Our target is a DUF1344 domain-containing protein from Sinorhizobium, possibly just one domain of it: MSTFVKSTVLAVFIGFGAGAASAATVSGTIEHVYPRHHTIMLNDHLFRMSTRAFDSARMRRGEAVRVTYHWRHGHRWATEIRSV

Our starting design is a 64-residue minibinder: SNLTDAEKEELLQALLKALARQLAETGRKRPSDEEKENIIKLAEEAGYDREKARKKLDEFFASQ

The predicted pose of the binder on its target:
Amino acid sequence: MSTFVKSTVLAVFIGFGAGAASAATVSGTIEHVYPRHHTIMLNDHLFRMSTRAFDSARMRRGEAVRVTYHWRHGHRWATEIRSV
Amino acid sequence: SNLTDAEKEELLQALLKALARQLAETGRKRPSDEEKENIIKLAEEAGYDREKARKKLDEFFASQ
Repeated sequence: MSTFVKSTVLAVFIGFGAGAASAATVSGTIEHVYPRHHTIMLNDHLFRMSTRAFDSARMRRGEAVRVTYHWRHGHRWATEIRSV
Repeated sequence: SNLTDAEKEELLQALLKALARQLAETGRKRPSDEEKENIIKLAEEAGYDREKARKKLDEFFASQ
């Protein structure tokens, strides 16, 4: 089981294409933070989140984090961000 | 912190590449007007001039 964690992206399962909620988890180092738009750049991808999640996470550039997200209107919407 | 002009250019390029990657992952080559505006807003927050960001964005995707 643990030997399959090589990939940091399991996002391919976006809910059978028809609206079932599915989430993916990635880990990486925060490359940039955009506070006014509650957005971060991580692994060359942008992740948007709610004001509450953004404020609670208190993220900084250079921090290693684990992000749980799902696709929302063509964007990666983060629902959980944890320090690693 | 205060970004230099060179650092602002690097951030804009990173934003453009992130958008391009997102499009490719969804089988698309051209961003919508909404997607363009979102990127321009992030660039502006980082201190990049909005008009210049729009021009750079349009140039980037015209060359793709």

The site is a set of target strands and their loops, met by two binder helices. From helix 1, L15 and A18 rest on the target's M41 and L46, while R21 and E25 form salt bridges with its D44 and R76. From helix 2, L42 and E45 lie against the target's Y34 and the loop just beyond it. Every structure here is computed, so take each effect on binding as a prediction.

## Round 1: N38->W

Our model estimates that N38->W, in helix 2, boosts binding. The asparagine only grazes the target's R48, whereas tryptophan lies against both R48 and H37. A broad aromatic ring suits those flat side chains, and it probably covers surface that asparagine leaves open. This becomes the parent sequence, the design we build on and compare against.

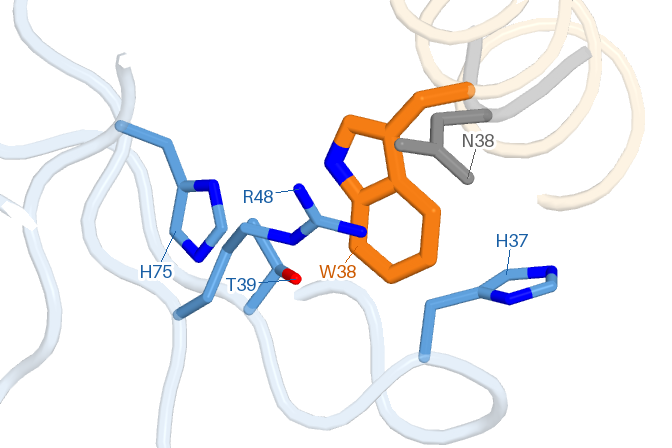
N38->W beside the target's H37, T39, R48 and H75, with the old side chain in gray, the new one in orange and target residues in blue. Dashes in these pictures mark polar contacts in a single prediction; some don't hold up in repeat predictions, and the text doesn't count them.

## Round 2: L11->S

Once L11->S is introduced in helix 1, the predicted interaction stays about the same. Leucine rests on the target's H32, and the smaller serine merely brushes H32 and Y34. That leucine contact seems to contribute little. We keep the parent sequence.

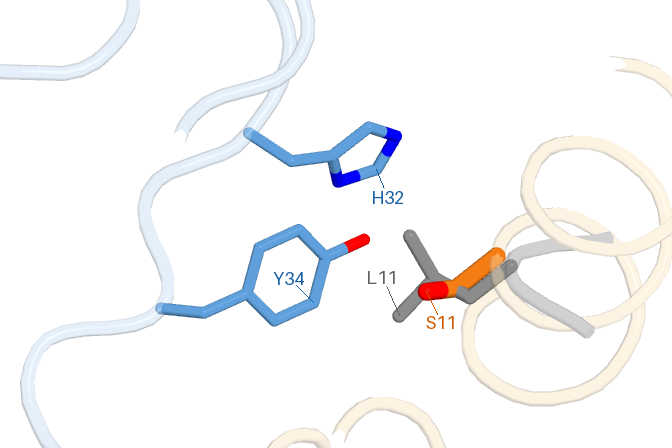
L11->S with the target's H32 and Y34.

## Round 3: T26->Y

T26->Y versus the parent sequence: weaker predicted binding. This helix 1 threonine sits on the target's W71. Tyrosine keeps that contact and adds the target's G74, while the binder's R21 gains a hydrogen bond to the backbone of target D44. Those gains don't explain the decline, and threonine stays.

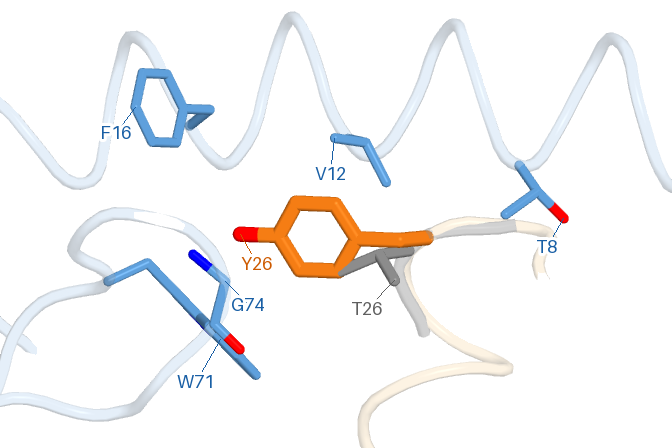
T26->Y with the target's W71, G74, T8, V12 and F16, the old binder laid onto the new pose.

## Round 4: A14->R

A14->R, in helix 1, is predicted to be highly favorable for binding. Alanine hardly reaches the target's M41. Arginine lays its long stem on that methionine and forms salt bridges with the target's E31 and D44. Elsewhere, the binder's Q22 and W38 pick up the target's H75, though A18 and R21 each lose a packing contact. A long, positive side chain plausibly suits this greasy spot flanked by acids. We carry R14 forward along with W38.

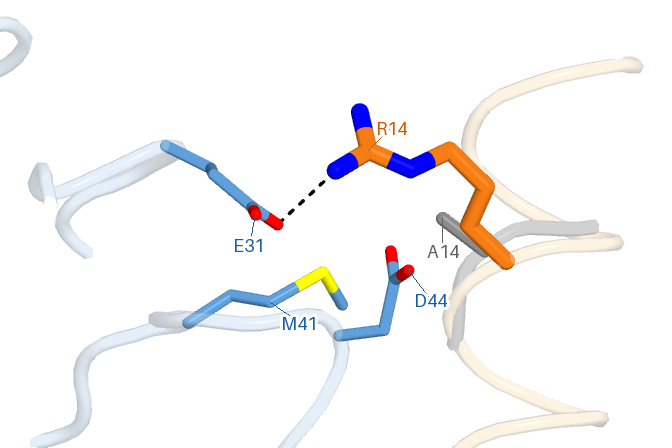
A14->R among the target's E31, M41 and D44.

## Round 5: K41->E

Our model estimates that K41->E leaves binding essentially unchanged. In helix 2, the lysine leans on the target's H37, and glutamate does too, adding a hydrogen bond. We have reversed a charge to little effect, which suggests an undemanding position. The parent sequence stands.

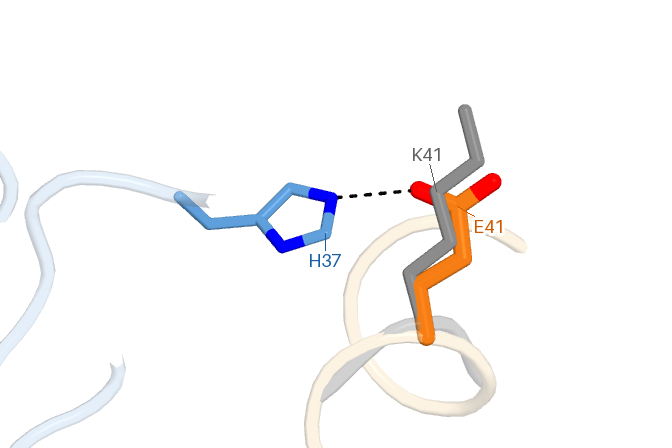
K41->E next to the target's H37.

## Round 6: E45->M

With E45->M in place, the modelled interaction weakens sharply. This helix 2 glutamate lies along the target's Y34, P35 and R36 and hydrogen-bonds to the R36 backbone. Methionine still finds Y34 and R36, plus H37, but loses the hydrogen bond and the proline contact. The loop likely needs a polar partner, so we keep glutamate.

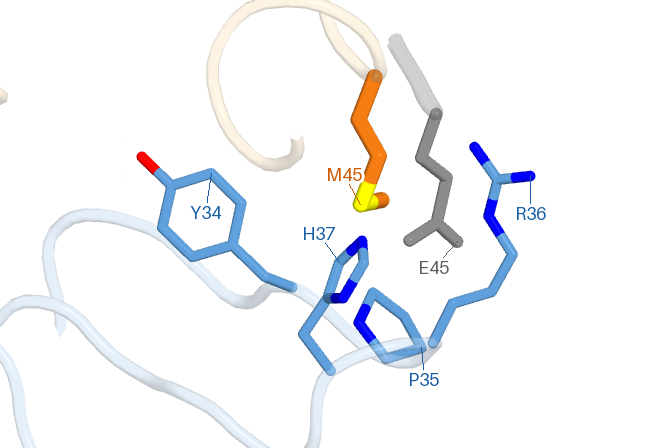
E45->M against the target's Y34, P35, R36 and H37.

## Round 7: Q22->F

Q22->F against the parent sequence: much weaker, by prediction. From helix 1, glutamine nestles against the target's W71, G74 and H75, hydrogen-bonding to H75 and the G74 backbone. Phenylalanine touches W71 and G74 but can make neither bond, and the binder's R14, R21 and E25 each lose a contact too. The amide may help seat the whole helix. Glutamine stays.

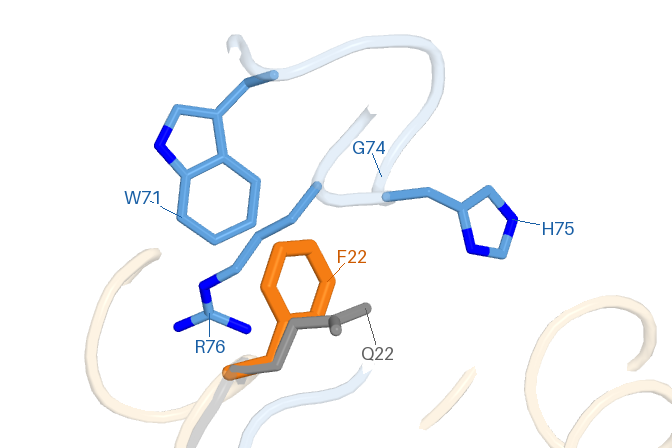
Q22->F near the target's W71, G74, H75 and R76, with the old binder overlaid on the new pose.

## Round 8: L42->Q

L42->Q is predicted to be very unfavorable for binding. This helix 2 leucine sits among the target's Y34, H37, T39 and L46. With glutamine, the binder has no reliable modelled placement, so we can't read new contacts. Presumably a polar amide is a poor substitute in this largely nonpolar hollow. We retain leucine.

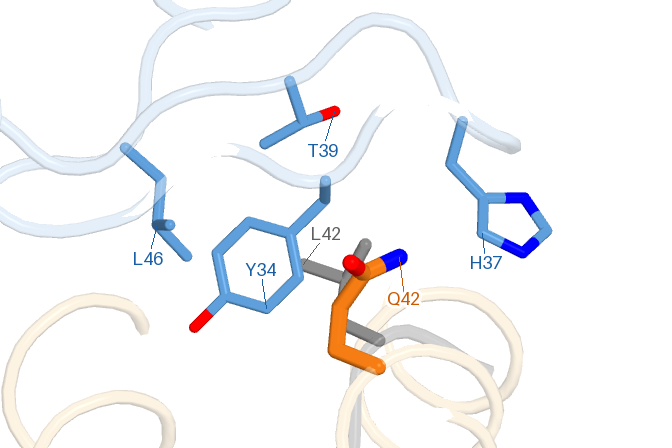
L42->Q with the target's Y34, H37, T39 and L46, the variant laid onto the earlier design's pose.

## Round 9: L11->S and L42->V

Our model estimates that L11->S together with L42->V diminishes binding. Serine gives up the target's H32 and just skims Y34. Valine keeps the target's Y34 and H37 but falls short of T39 and L46. Since L11->S alone was neutral on an earlier parent sequence, valine's shorter reach is the likelier cause. We take neither mutation.

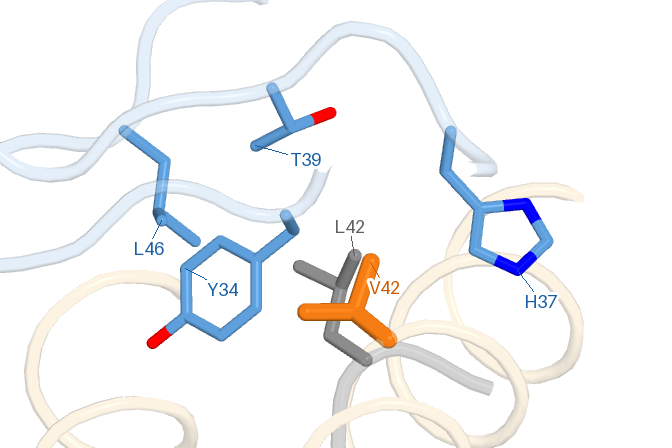
L42->V with the target's Y34, H37, T39 and L46.

## Round 10: Q22->R and E25->Q

Once Q22->R and E25->Q enter helix 1, the predicted interaction weakens greatly. Arginine keeps the hydrogen bond to the target's G74 backbone but loses W71 and H75. At binder position 25, the salt bridge to the target's R76 becomes a hydrogen bond, and contacts with its H45 and W71 vanish. The binder's R14, L15 and R21 also lose contacts. This round can't divide the cost between the mutations, and both are dropped.

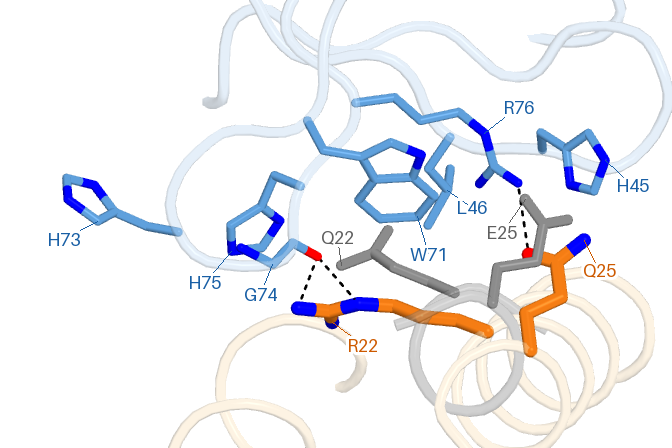
Q22->R and E25->Q near the target's H45, W71, G74, H75 and R76.

## Round 11: R21->H

R21->H versus the parent sequence: weaker computed binding. This helix 1 arginine hydrogen-bonds to the backbone of the target's D44. Histidine instead rests on the target's H45 and bonds to R76. One polar contact replaces another, so the contacts offer no clear reason for the loss. Arginine remains.

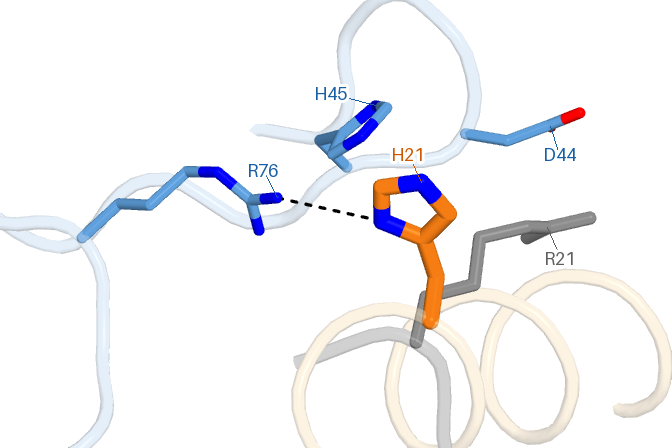
R21->H beside the target's D44, H45 and R76.

## Round 12: L15->M and E35->Y

The pair L15->M and E35->Y is predicted to be strongly unfavorable for binding. In helix 1, methionine meets the same target residues as leucine: Y34, M41 and L46. In helix 2, tyrosine settles on the target's H75, which glutamate only brushes. The binder's L11 and W38 gain contacts, while A18, R21 and Q22 lose some. The interface may be shifting, but we can't single out either mutation, and we keep neither.

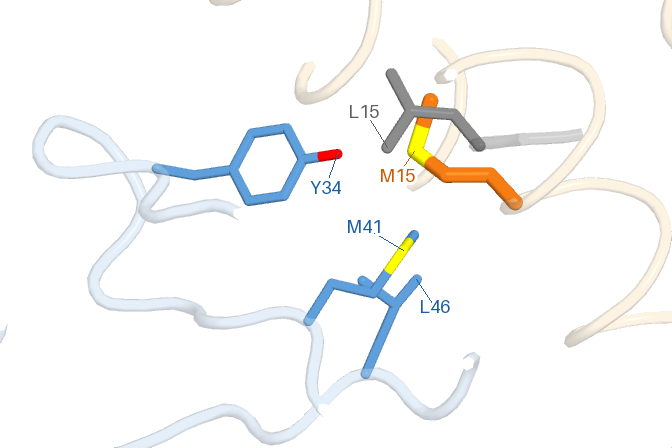
L15->M against the target's Y34, M41 and L46.

## Round 13: R14->K

Our model estimates that R14->K makes little difference to binding. That's surprising, because lysine loses the salt bridges to the target's E31 and D44 and scarcely touches its M41, which the binder's A18 now contacts. So those particular bridges can't be the whole story of round 4. Perhaps a long, positive side chain near the acids is enough. We stay with arginine.

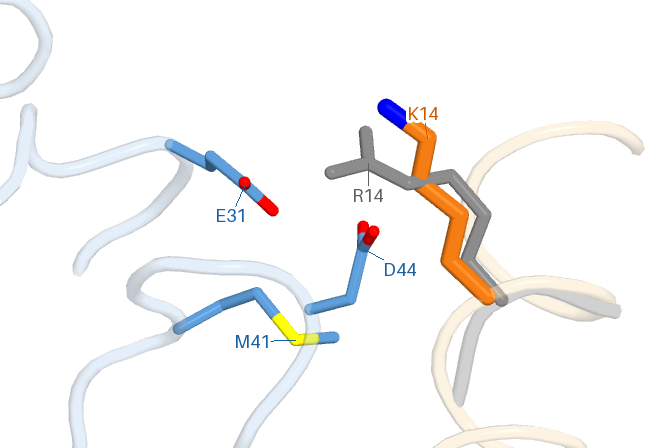
R14->K among the target's E31, M41 and D44.

## Round 14: K41->G and A46->V

When K41->G and A46->V are introduced in helix 2, the predicted interaction strengthens. Glycine all but abandons the target's H37, while valine presses on its H32 and Y34, which alanine only grazes. The binder's W38 also reaches the target's T39, and E45 gains a hydrogen bond to the backbone of target H37. Valine may fill a gap, and glycine may let the helix settle closer, but neither is tested alone. Both join the parent sequence.

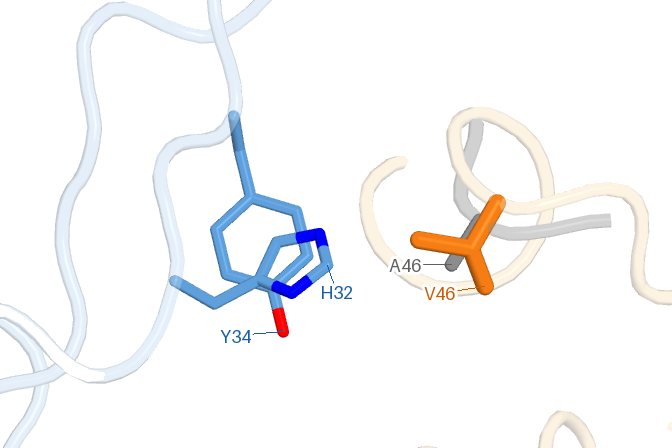
A46->V beside the target's H32 and Y34.

## Round 15: L42->R

L42->R compared with the parent sequence: far weaker predicted binding. We lose leucine's fit among the target's Y34, H37, T39 and L46, and no trustworthy arrangement of the complex emerges. Taken with glutamine and valine, arginine suggests that this hollow needs a nonpolar side chain with enough reach. Leucine stays.

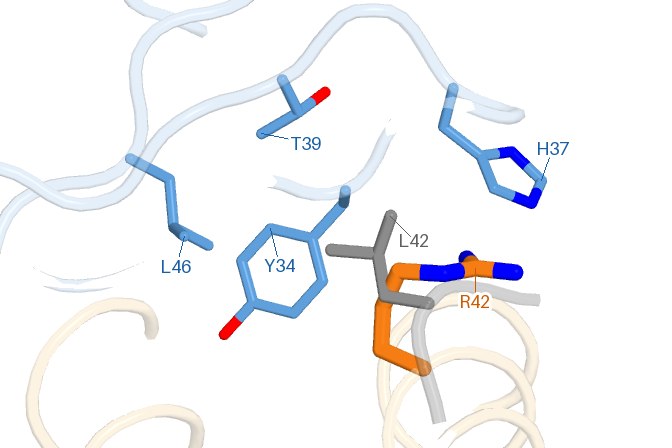
L42->R with the target's Y34, H37, T39 and L46.

## Round 16: R21->H

R21->H, on the current parent sequence, is predicted to be roughly neutral for binding. Histidine again gives up the target's D44 backbone, this time both resting on and hydrogen-bonding to its H45. The penalty from round 11 doesn't recur, so it may depend on the surrounding sequence. We keep arginine.

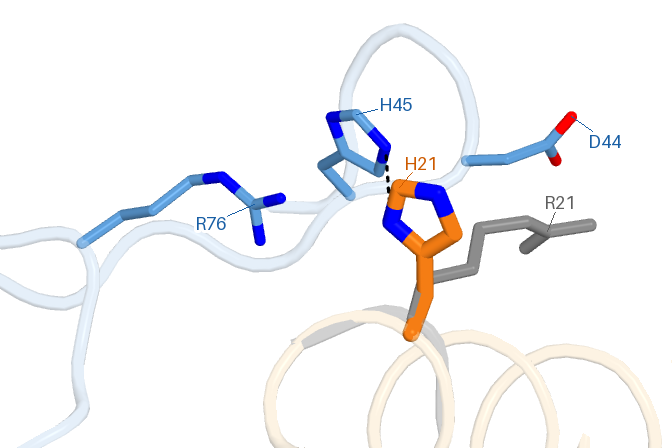
R21->H with the target's D44, H45 and R76.

## Round 17: E25->Q

Our model estimates that E25->Q alone hardly changes binding. Glutamine still lies on the target's W71 and replaces the salt bridge to R76 with a hydrogen bond, so the charge looks dispensable. That points to Q22->R as the likelier source of the loss in round 10, although the parent sequence has changed since. Glutamate stays.

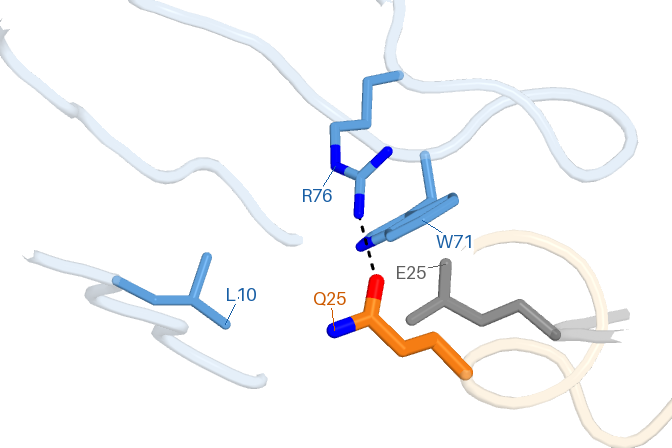
E25->Q near the target's W71, R76 and L10.

## Round 18: E44->S

Once E44->S is introduced, the modelled interaction persists much as before. This helix 2 glutamate only brushes the target's R36, and serine makes no consistent contact. There is apparently little to lose here, and the parent sequence is unchanged.

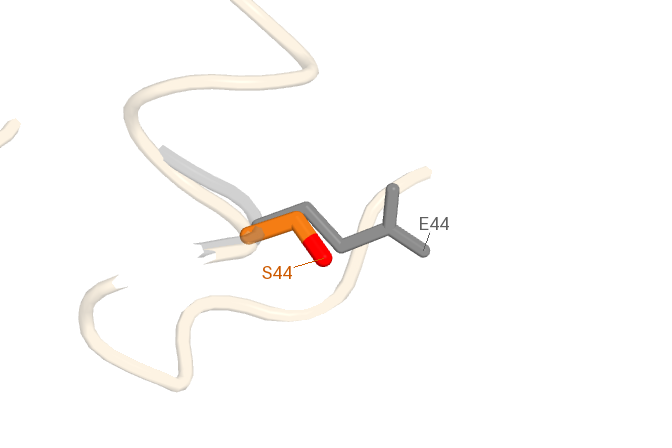
E44->S on the binder, with no target residue close enough to draw.

## Round 19: R21->K

R21->K versus the parent sequence: about equivalent in predicted binding. Lysine loses the hydrogen bond to the target's D44 backbone and only skims D44 and H45, while the binder's T26 gains contact with target G74. As in round 16, that bond seems optional in this setting. We leave arginine in place.

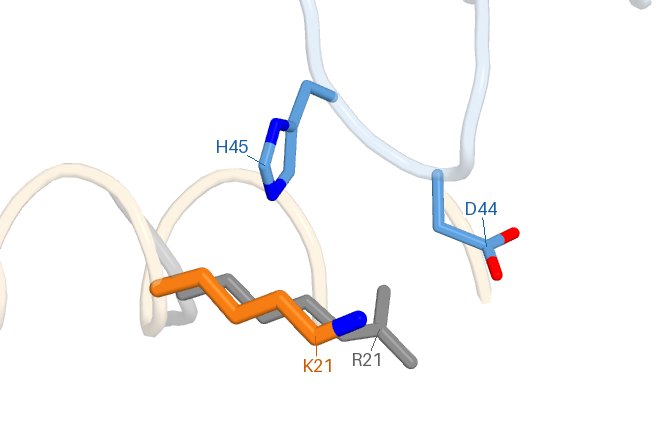
R21->K beside the target's D44 and H45.

## What this target wants

The best design comes from round 14 and carries A14->R, N38->W, K41->G and A46->V. Its interface is modelled with confidence, and its predicted binding is far stronger than at the start.

Here is its sequence: SNLTDAEKEELLQRLLKALARQLAETGRKRPSDEEKEWIIGLAEEVGYDREKARKKLDEFFASQ

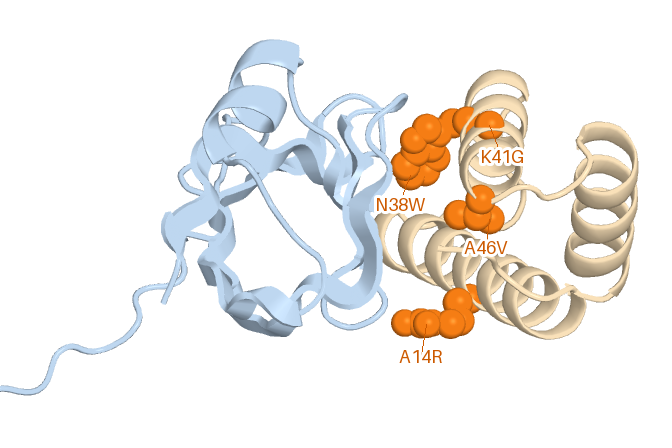
The final complex, with the target in pale blue, the binder in pale orange and side chains that differ from the start as orange spheres.

On helix 2, the predictions favor leucine at binder position 42, in the hollow by the target's Y34 and L46, and tryptophan at 38, across its H37 and R48. They favor glutamate at 45, hydrogen-bonded to the backbone of the target's loop at R36. Glycine at 41 and valine at 46 are supported as a pair.

On helix 1, they favor a long, positive side chain at 14, near the target's E31 and D44, and glutamine at 22, bonded to its G74 and H75. Binder positions 11, 25 and 44 tolerate the individual swaps tried, as does 21 in the final setting.

They disfavor polar, charged or probably shorter side chains at 42, nonpolar replacements at 22 and 45, tyrosine at 26, and the pairing of methionine at 15 with tyrosine at 35. In these models, the target wants its hollow filled and its loops met with hydrogen bonds.